# Fitting a helical minibinder to the ChsH2 OB-fold

A binder that lies across exposed β-strands has to cover nonpolar side chains while leaving nearby polar groups with hydrogen-bond partners. The site on this target, a ChsH2 C-terminal OB-fold domain-containing protein from Mycobacteriales, posed that problem with a mixture of aromatic rings, threonines, charged residues and accessible backbone. All structures here were modelled rather than measured, so every effect on binding should be read as a prediction.

Target sequence: MDSVAVDETLFAQLDPPLLSGSGCAECGVVVFPAAQRCPGCAGVDVVRQALPGRGTVWTWTRQSFAPKPPFEAPASGFEPFVVGYVDLGSVLVESRIVGEVAIGDQVELCLLDVSDTEFTFAFEKVSPDRVAS

Starting binder sequence: MKELLDILRNIQTDFKSFEERYDYYDRIERELEKVVEEYPDDENLRNFLFAIRKIKKYLLEGKFRDQDYFRLLGFMRDYLEYNYQ

Backbone model:
């Protein structure tokens, strides 16, 4: 792999990929991306933690839109994509979702190339033969 | 649409009771239902409505994930402003 992460701080590890969130020791709120202050209580006693690599699709949207006038579209055109929320148990993670999914599907974290040199995270549907991992 | 966006432009983050919290999302659901009826071909709006209904169910189960809910509300606001304003 010739790519590097767009933002390395989003990951707790890369093989297998896991996201790094944070939990508040005072109120128990878990967030992603990791925060230095708890957004629920403003406390500073927050601890980084790896988040589970699998979750369920909580909701999704397809981002396809007509630009507002007088917007000038790029010559290459706009390519629709799916952004959704994946429920990892203690936190909902906003993410690109690759492939066709339905609400309630089990998905797992994967790496998504955004250029020849950079990758980010996404979620993809878990193959039926890997559901029991 | 105007009422839904008014709510979402000033997301409430403090609630004095369970009833106030539940009624807030109930009001969002009611206004979003009107928007879904106005634009029945927009699948994203139906998915937002499903998410709001799920929030209300979680609240009844004692699952108060406010930070996640606030992010969803912000995402919905941005979607509506981009696509319908």
């Amino acid at each position: 792999m010739d790519s590097v992460a767009v933002d390395e701080t989003l990951f707790a590890q890369l093989d297998p990929p896991l996201l790094s969130g944070s939990g508040c020791a005072e109120c128990g709120v878990v967030v992603f991306p990791a925060a230095q202050r708890c957004p629920g209580c403003a406390g500073v006693d927050v601890v980084r933690q790896a988040l589970p690599g699998r979750g369920t699709v909580w909701t999704w949207t397809r981002q396809s839109f007509a630009p507002k006038p007088p917007f000038e579209a790029p010559a290459s055109g706009f390519e629709p994509f799916v952004v959704g929320y994946v429920d990892l148990g203690s936190v909902l993670v906003e993410s690109r979702i690759v492939g066709e999914v339905a609400i309630g599907d089990q998905v797992e974290l994967c790496l998504l190339d955004v250029s020849d040199t950079e990758f980010t995270f996404a979620f993809e549907k878990v193959s039926p033969d890997r559901v029991a991992s | 649409m105007k009422e839904l966006l008014d709510i979402l432009r000033n997301i409430q983050t403090d609630f004095k009771s369970f009833e106030e919290r539940y009624d807030y999302y109930d009001r969002i659901e009611r206004e979003l239902e009107k928007v879904v009826e106005e634009y029945p071909d927009d699948e994203n709006l139906r998915n937002f409505l499903f998410a709001i209904r799920k929030i209300k169910k979680y609240l009844l189960e004692g699952k108060f994930r406010d930070q996640d809910y606030f992010r969803l509300l912000g995402f919905m606001r941005d979607y509506l402003e981009y696509n319908y304003q």

The 85-residue binder laid helix 3 along the target strand from W58 to R62. Helix 4 crossed target V83, Y85 and L92, and the loop between these helices reached target D87 and G89. Each mutant was made from the best design so far and compared with it.

## 1. R65Y and L72F

With R65Y and L72F together, the modelled interaction became much stronger. In the binder loop, Y65 gave up arginine's salt bridge to target D87, kept the hydrogen bond to the G89 backbone and rested against S90. On helix 4, F72 touched target W58 and Y85 as leucine had, but also reached T59 and hydrogen-bonded to Y85 through its backbone. The larger ring may have filled this aromatic patch better, although neither replacement was tested alone. Both were carried forward.

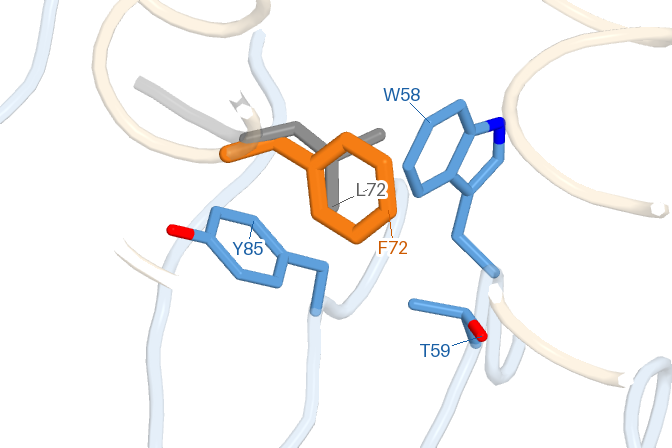
L72F, with the old side chain in gray, the new one in orange and target W58, T59 and Y85 in blue. Dashes in these pictures mark polar contacts in a single prediction; the text counts only contacts that most of the models share.

## 2. Y58E

Y58E, on helix 3, was expected to enhance affinity and was kept. Like tyrosine, glutamate lay against target W58 and hydrogen-bonded to it, though it brought a negative charge near target D87. Meanwhile, binder Y65 gained packing and a hydrogen bond with D87, and binder Y69 met target W58. Removing the bulky ring perhaps let these neighbours settle, outweighing any repulsion.

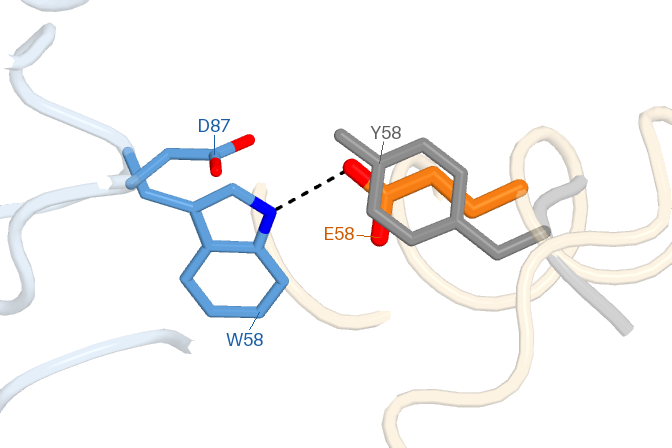
Y58E beside target W58 and D87.

## 3. F64K

The loop replacement F64K strengthened the modelled interaction. Phenylalanine had found no lasting partner, whereas lysine hydrogen-bonded to the backbone of target C27 and lay along V29. The bond between the binder's F72 backbone and target Y85 also reappeared. Lysine probably suited this spot because it combines a nonpolar stem with a hydrogen-bond donor at its tip. F64K joined the best design so far.

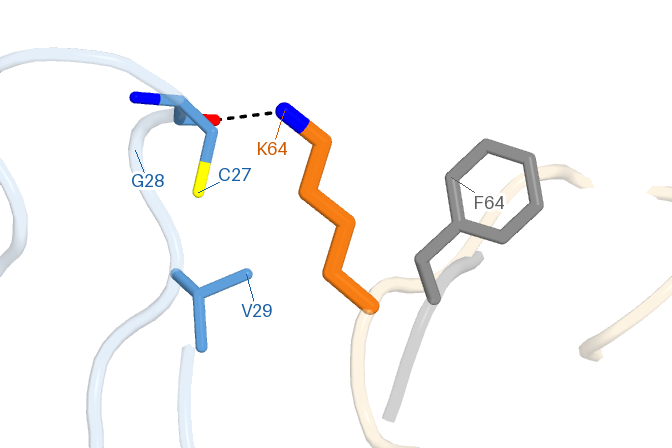
F64K with target C27, G28 and V29.

## 4. Y82W

Predicted affinity was essentially unchanged by Y82W, which was not kept. Tyrosine, near the end of helix 4, had rested on target F65, while tryptophan only grazed it. The backbone of binder N47 gained a hydrogen bond to target T59, but the larger ring brought no net benefit.

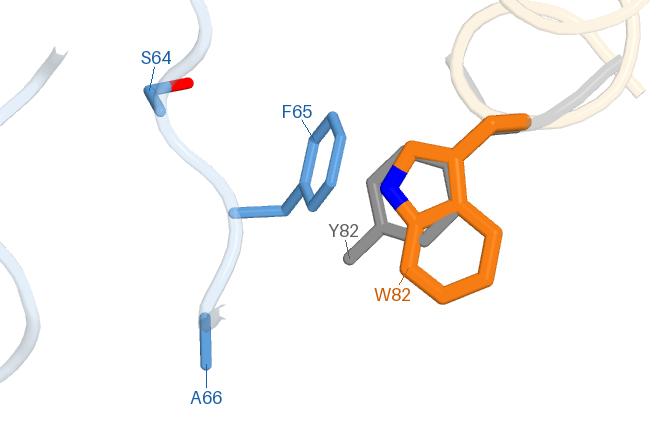
Y82W near target S64, F65 and A66.

## 5. K54N

K54N left the modelled interaction about as strong as before, so lysine stayed. From helix 3, it had leaned on target W58 and hydrogen-bonded to that residue's backbone, whereas the shorter asparagine scarcely reached W58. Either those contacts mattered little, or a bond gained between the binder's N47 backbone and target T59 offset their loss.

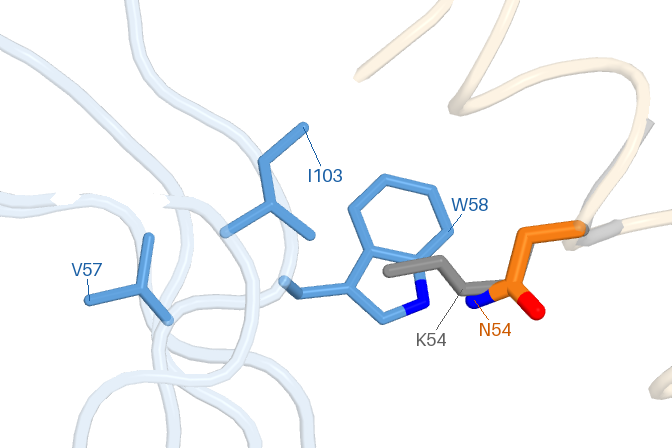
K54N with target V57, W58 and I103.

## 6. N44T and I55M

The helix 3 pair N44T and I55M was expected to reduce affinity and was dropped. T44 still touched target T61 but lacked asparagine's hydrogen bond to the R62 backbone. M55 met target W58 as isoleucine had, and binder Y82 lost touch with target F65. The missing hydrogen bond was a plausible cause, but methionine could have contributed.

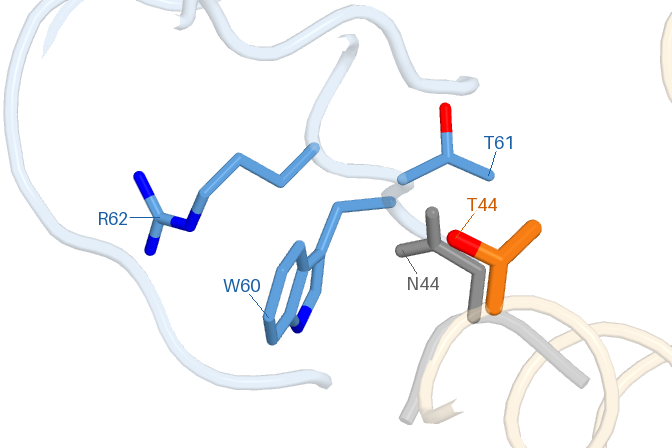
N44T beside target W60, T61 and R62.

## 7. F50V

Making the replacement F50V had little effect on predicted binding. Both side chains reached target I103 from helix 3, and the binder's N47 backbone picked up its bond to target T59. A smaller nonpolar group apparently sufficed here. With no advantage to valine, F50 was retained.

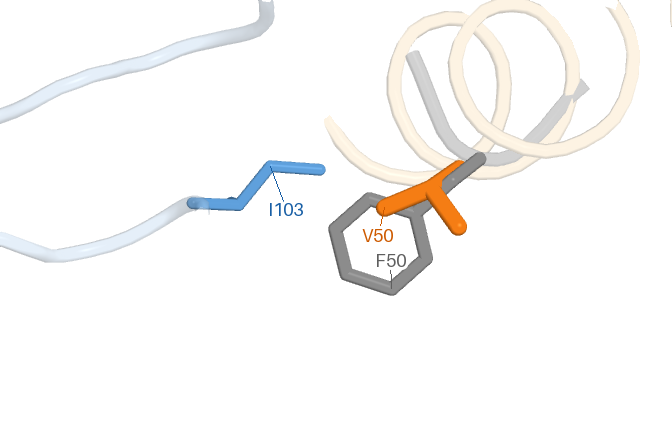
F50V next to target I103.

## 8. F75V

F75V made the modelled interaction much weaker and was discarded. The phenylalanine on helix 4 had spanned target T61, V83 and Y85, while valine merely brushed Y85 and E94. Valine was probably too short to cover this stretch of sheet, and a gained bond from the binder's N47 backbone to target T59 did not compensate.

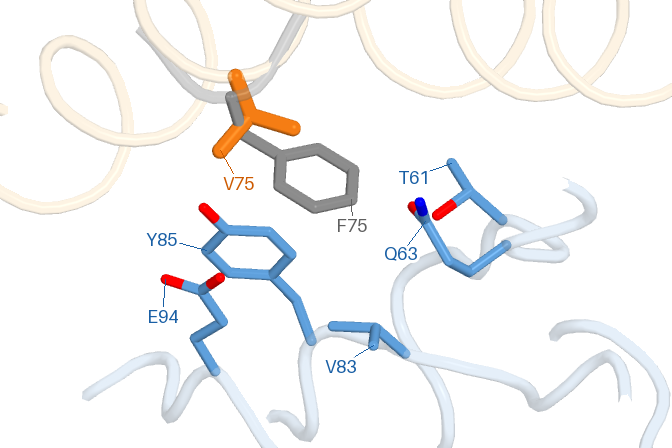
F75V among target T61, Q63, V83, Y85 and E94.

## 9. N47L and A51I

A large loss of affinity was predicted for N47L with A51I, and neither was kept. On helix 3, N47 had hydrogen-bonded to the backbone of target W60, and A51 had sat against W58 and T59. The mutant could not be placed reliably on the target, so its contacts were unknown. Crowding by the branched isoleucine was one possible cause, and loss of the asparagine's bond another.

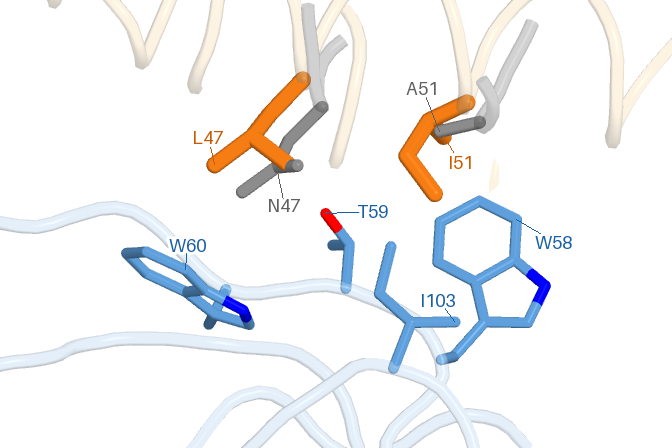
N47L and A51I with target W58, T59, W60 and I103.

## 10. K54L

The modelled interaction held steady with K54L, which was not adopted. Leucine preserved the contact with target W58 but could not make lysine's hydrogen bond to its backbone. Together with K54N, this suggested that the bond was dispensable.

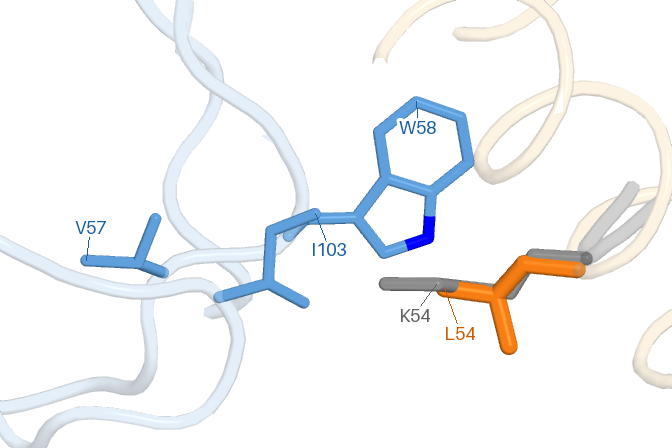
K54L near target V57, W58 and I103.

## 11. Q67V and R71F

Combining Q67V and R71F on helix 4 weakened the modelled interaction, and the pair was set aside. V67 still touched target P39, but F71 lost arginine's hydrogen bond to the backbone of target F32. Binder K64 also left target V29, and the F72 backbone lost its bond to target Y85, although binder E43 gained a salt bridge to target R62. Removing the arginine donor may have mattered most, but its effect was not isolated.

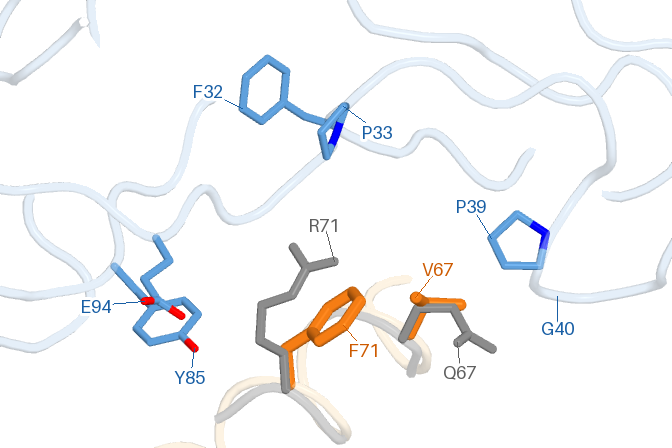
Q67V and R71F amid target F32, P33, P39 and Y85.

## 12. F72E

F72E was expected to reduce affinity sharply and was rejected. Glutamate kept the packing and backbone hydrogen bond with target Y85 but no longer reached W58 or T59. Binder F48 and F75 also lost contact with target T61 and V83, respectively, and gains such as a salt bridge from binder E43 to target R62 fell short. A carboxylate is costly to strip of water, and it probably substituted poorly for a ring among aromatic neighbours.

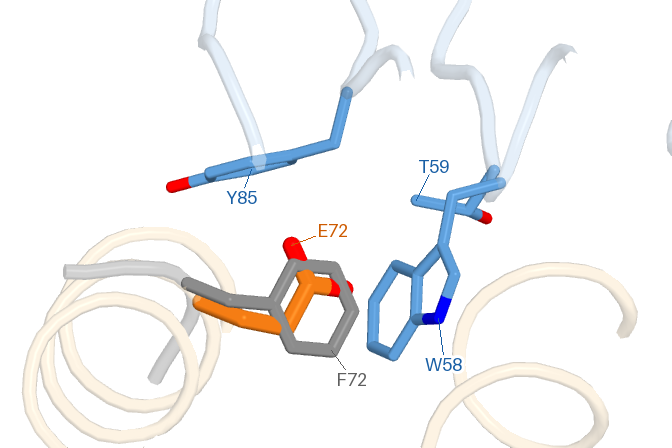
F72E with target W58, T59 and Y85.

## 13. I55L and Y79A

Together, I55L and Y79A made no appreciable difference to predicted affinity and were not carried forward. Leucine took over isoleucine's contact with target W58. On helix 4, Y79 had only skimmed target Q63, so alanine's lack of a partner presumably cost little. Polar contacts gained elsewhere, including one from binder Y82 to the target's A66 backbone, gave no net improvement.

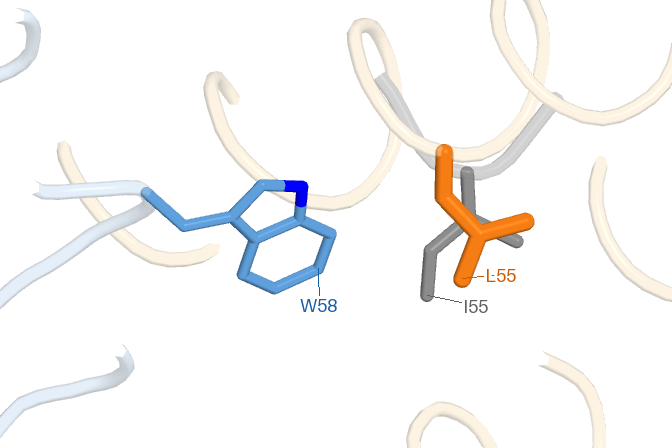
I55L beside target W58.

## 14. F72R

With F72R, the modelled interaction became far weaker, and phenylalanine stayed. No dependable bound arrangement emerged to compare with the ring's fit against target W58, T59 and Y85. Since both charges had fared badly, this position appeared to need a nonpolar side chain.

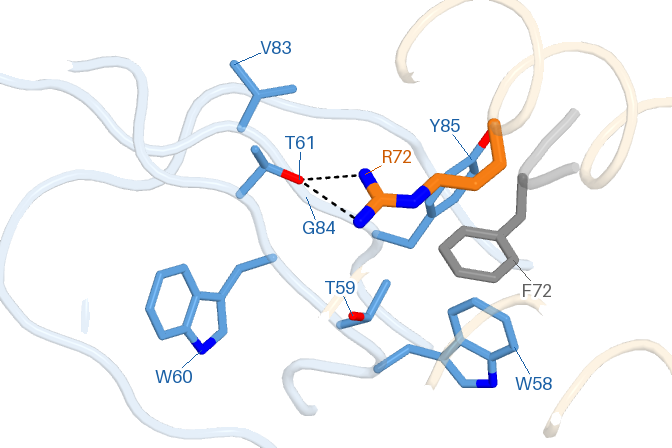
F72R with target W58 to T61 and V83 to Y85.

## 15. K64A and D68R

Predicted affinity fell with K64A and D68R, so neither was retained. Alanine lost lysine's contacts with target C27 and V29. On helix 4, R68 still touched target L92 but exchanged aspartate's hydrogen bond to that backbone for a salt bridge with D87, while binder Y65 lost its hold on D87. The new charge pair apparently did not repay these losses, though each replacement's share was unresolved.

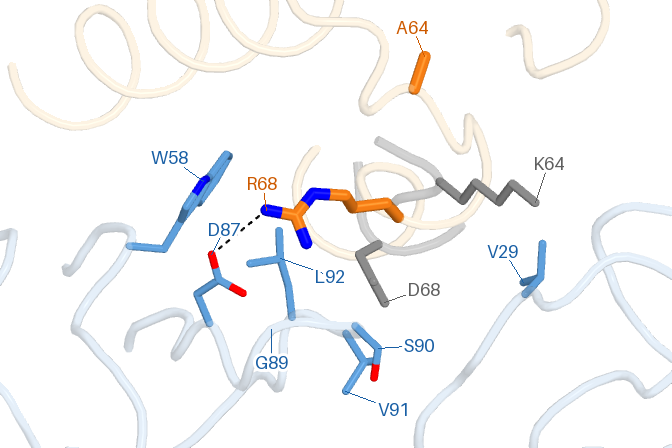
K64A and D68R near target V29, W58, D87 and L92.

## 16. A51M and Y79T

The mutant carrying A51M and Y79T was predicted to bind much more weakly and was discarded. M51 still touched target W58 and T59, but binder K54 lost its contacts with W58, and binder E58 lost its hydrogen bond there. Binder T79 and N83 gained hydrogen bonds to target Q63. Because removing the Y79 ring had been tolerated in mutant 13, crowding by methionine was the likelier, though unproven, cause.

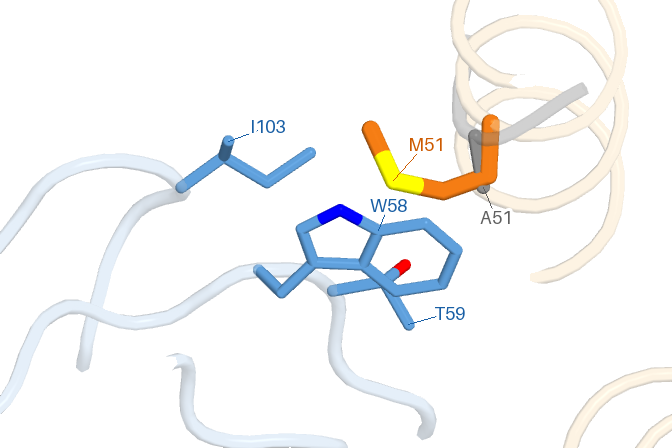
A51M with target W58, T59 and I103.

## 17. A51S

A51S was about neutral for the modelled interaction, and alanine remained. Serine stayed against target W58 and hydrogen-bonded to T59, which alanine had simply touched. Set beside the isoleucine and methionine mutants, this suggested that small size mattered more than polarity here.

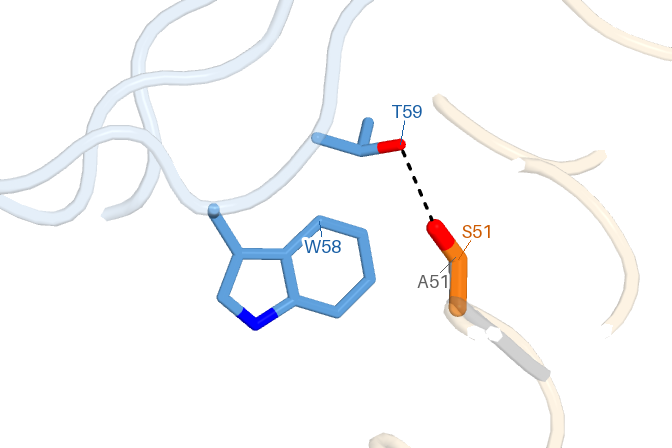
A51S beside target W58 and T59.

## 18. N47M

No real change in affinity was expected from N47M, which was not kept. In place of asparagine's hydrogen bond to the target's W60 backbone, methionine lay against W60 and I103 and bonded to T59 through its own backbone. Binder K54 and F72 lost hydrogen bonds to the target, so gains and losses may have balanced. Tolerance of a nonpolar residue here pointed toward A51I as the trouble in mutant 9, without proving it.

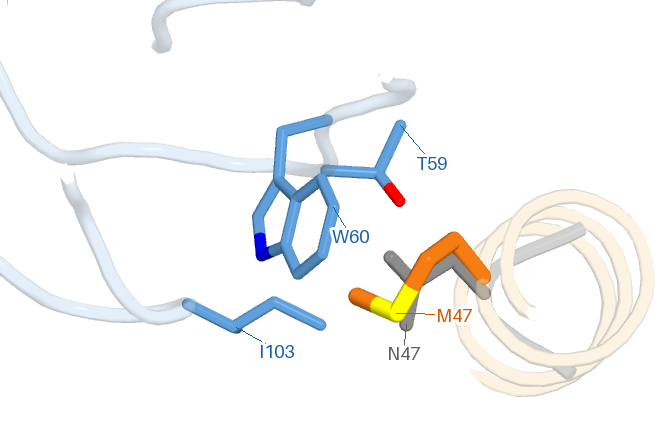
N47M near target T59, W60 and I103.

## 19. Y82P

After Y82P, the modelled interaction was much the same, and tyrosine was retained. Proline lost the contact with target F65, which, as with Y82W, seemed to contribute little. Proline usually disrupts helices but was perhaps tolerated this close to the chain's end.

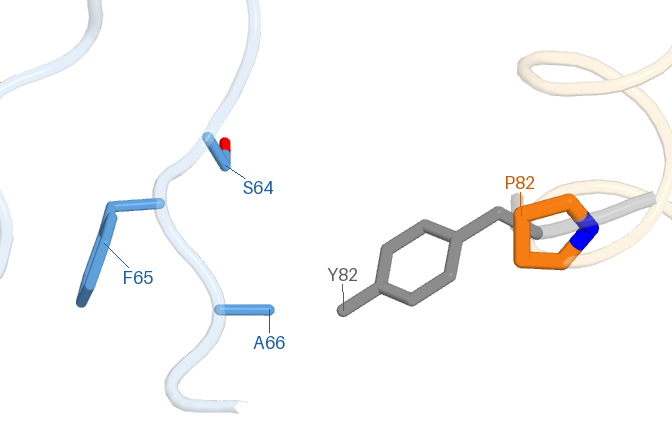
Y82P with target S64, F65 and A66.

## The best design

Mutant 3 was the best overall. It carried Y58E, F64K, R65Y and L72F, and its confidently modelled interface was predicted to bind much more strongly than that of the starting design.

Final binder sequence: MKELLDILRNIQTDFKSFEERYDYYDRIERELEKVVEEYPDDENLRNFLFAIRKIKKELLEGKKYDQDYFRFLGFMRDYLEYNYQ

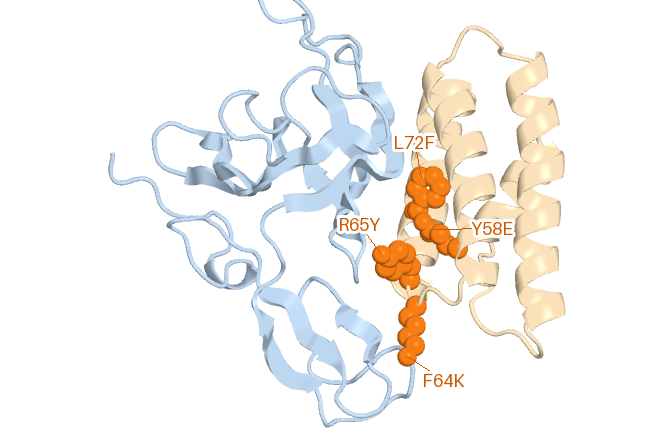
The whole final complex, with the target in pale blue, the binder in pale orange and the side chains that differ from the start as orange spheres.

## What this target wants from a binder

The predictions favored large nonpolar side chains on helix 4, with F72 against target W58, T59 and Y85, and F75 across target T61, V83 and Y85. On helix 3, they favored a small residue, alanine or serine, at binder position 51 and glutamate over tyrosine at 58.

Around this core, they favored side chains able to hydrogen-bond to the target's backbone. Binder K64 was the clearest case, while support for N44, Y65, D68 and R71 came only from paired replacements. Binder positions 47, 50, 54 and 82 each accepted single replacements with little predicted effect.

The changes to avoid, by these predictions, were a charge at binder position 72, a short side chain at 75 and, probably, added bulk at 51.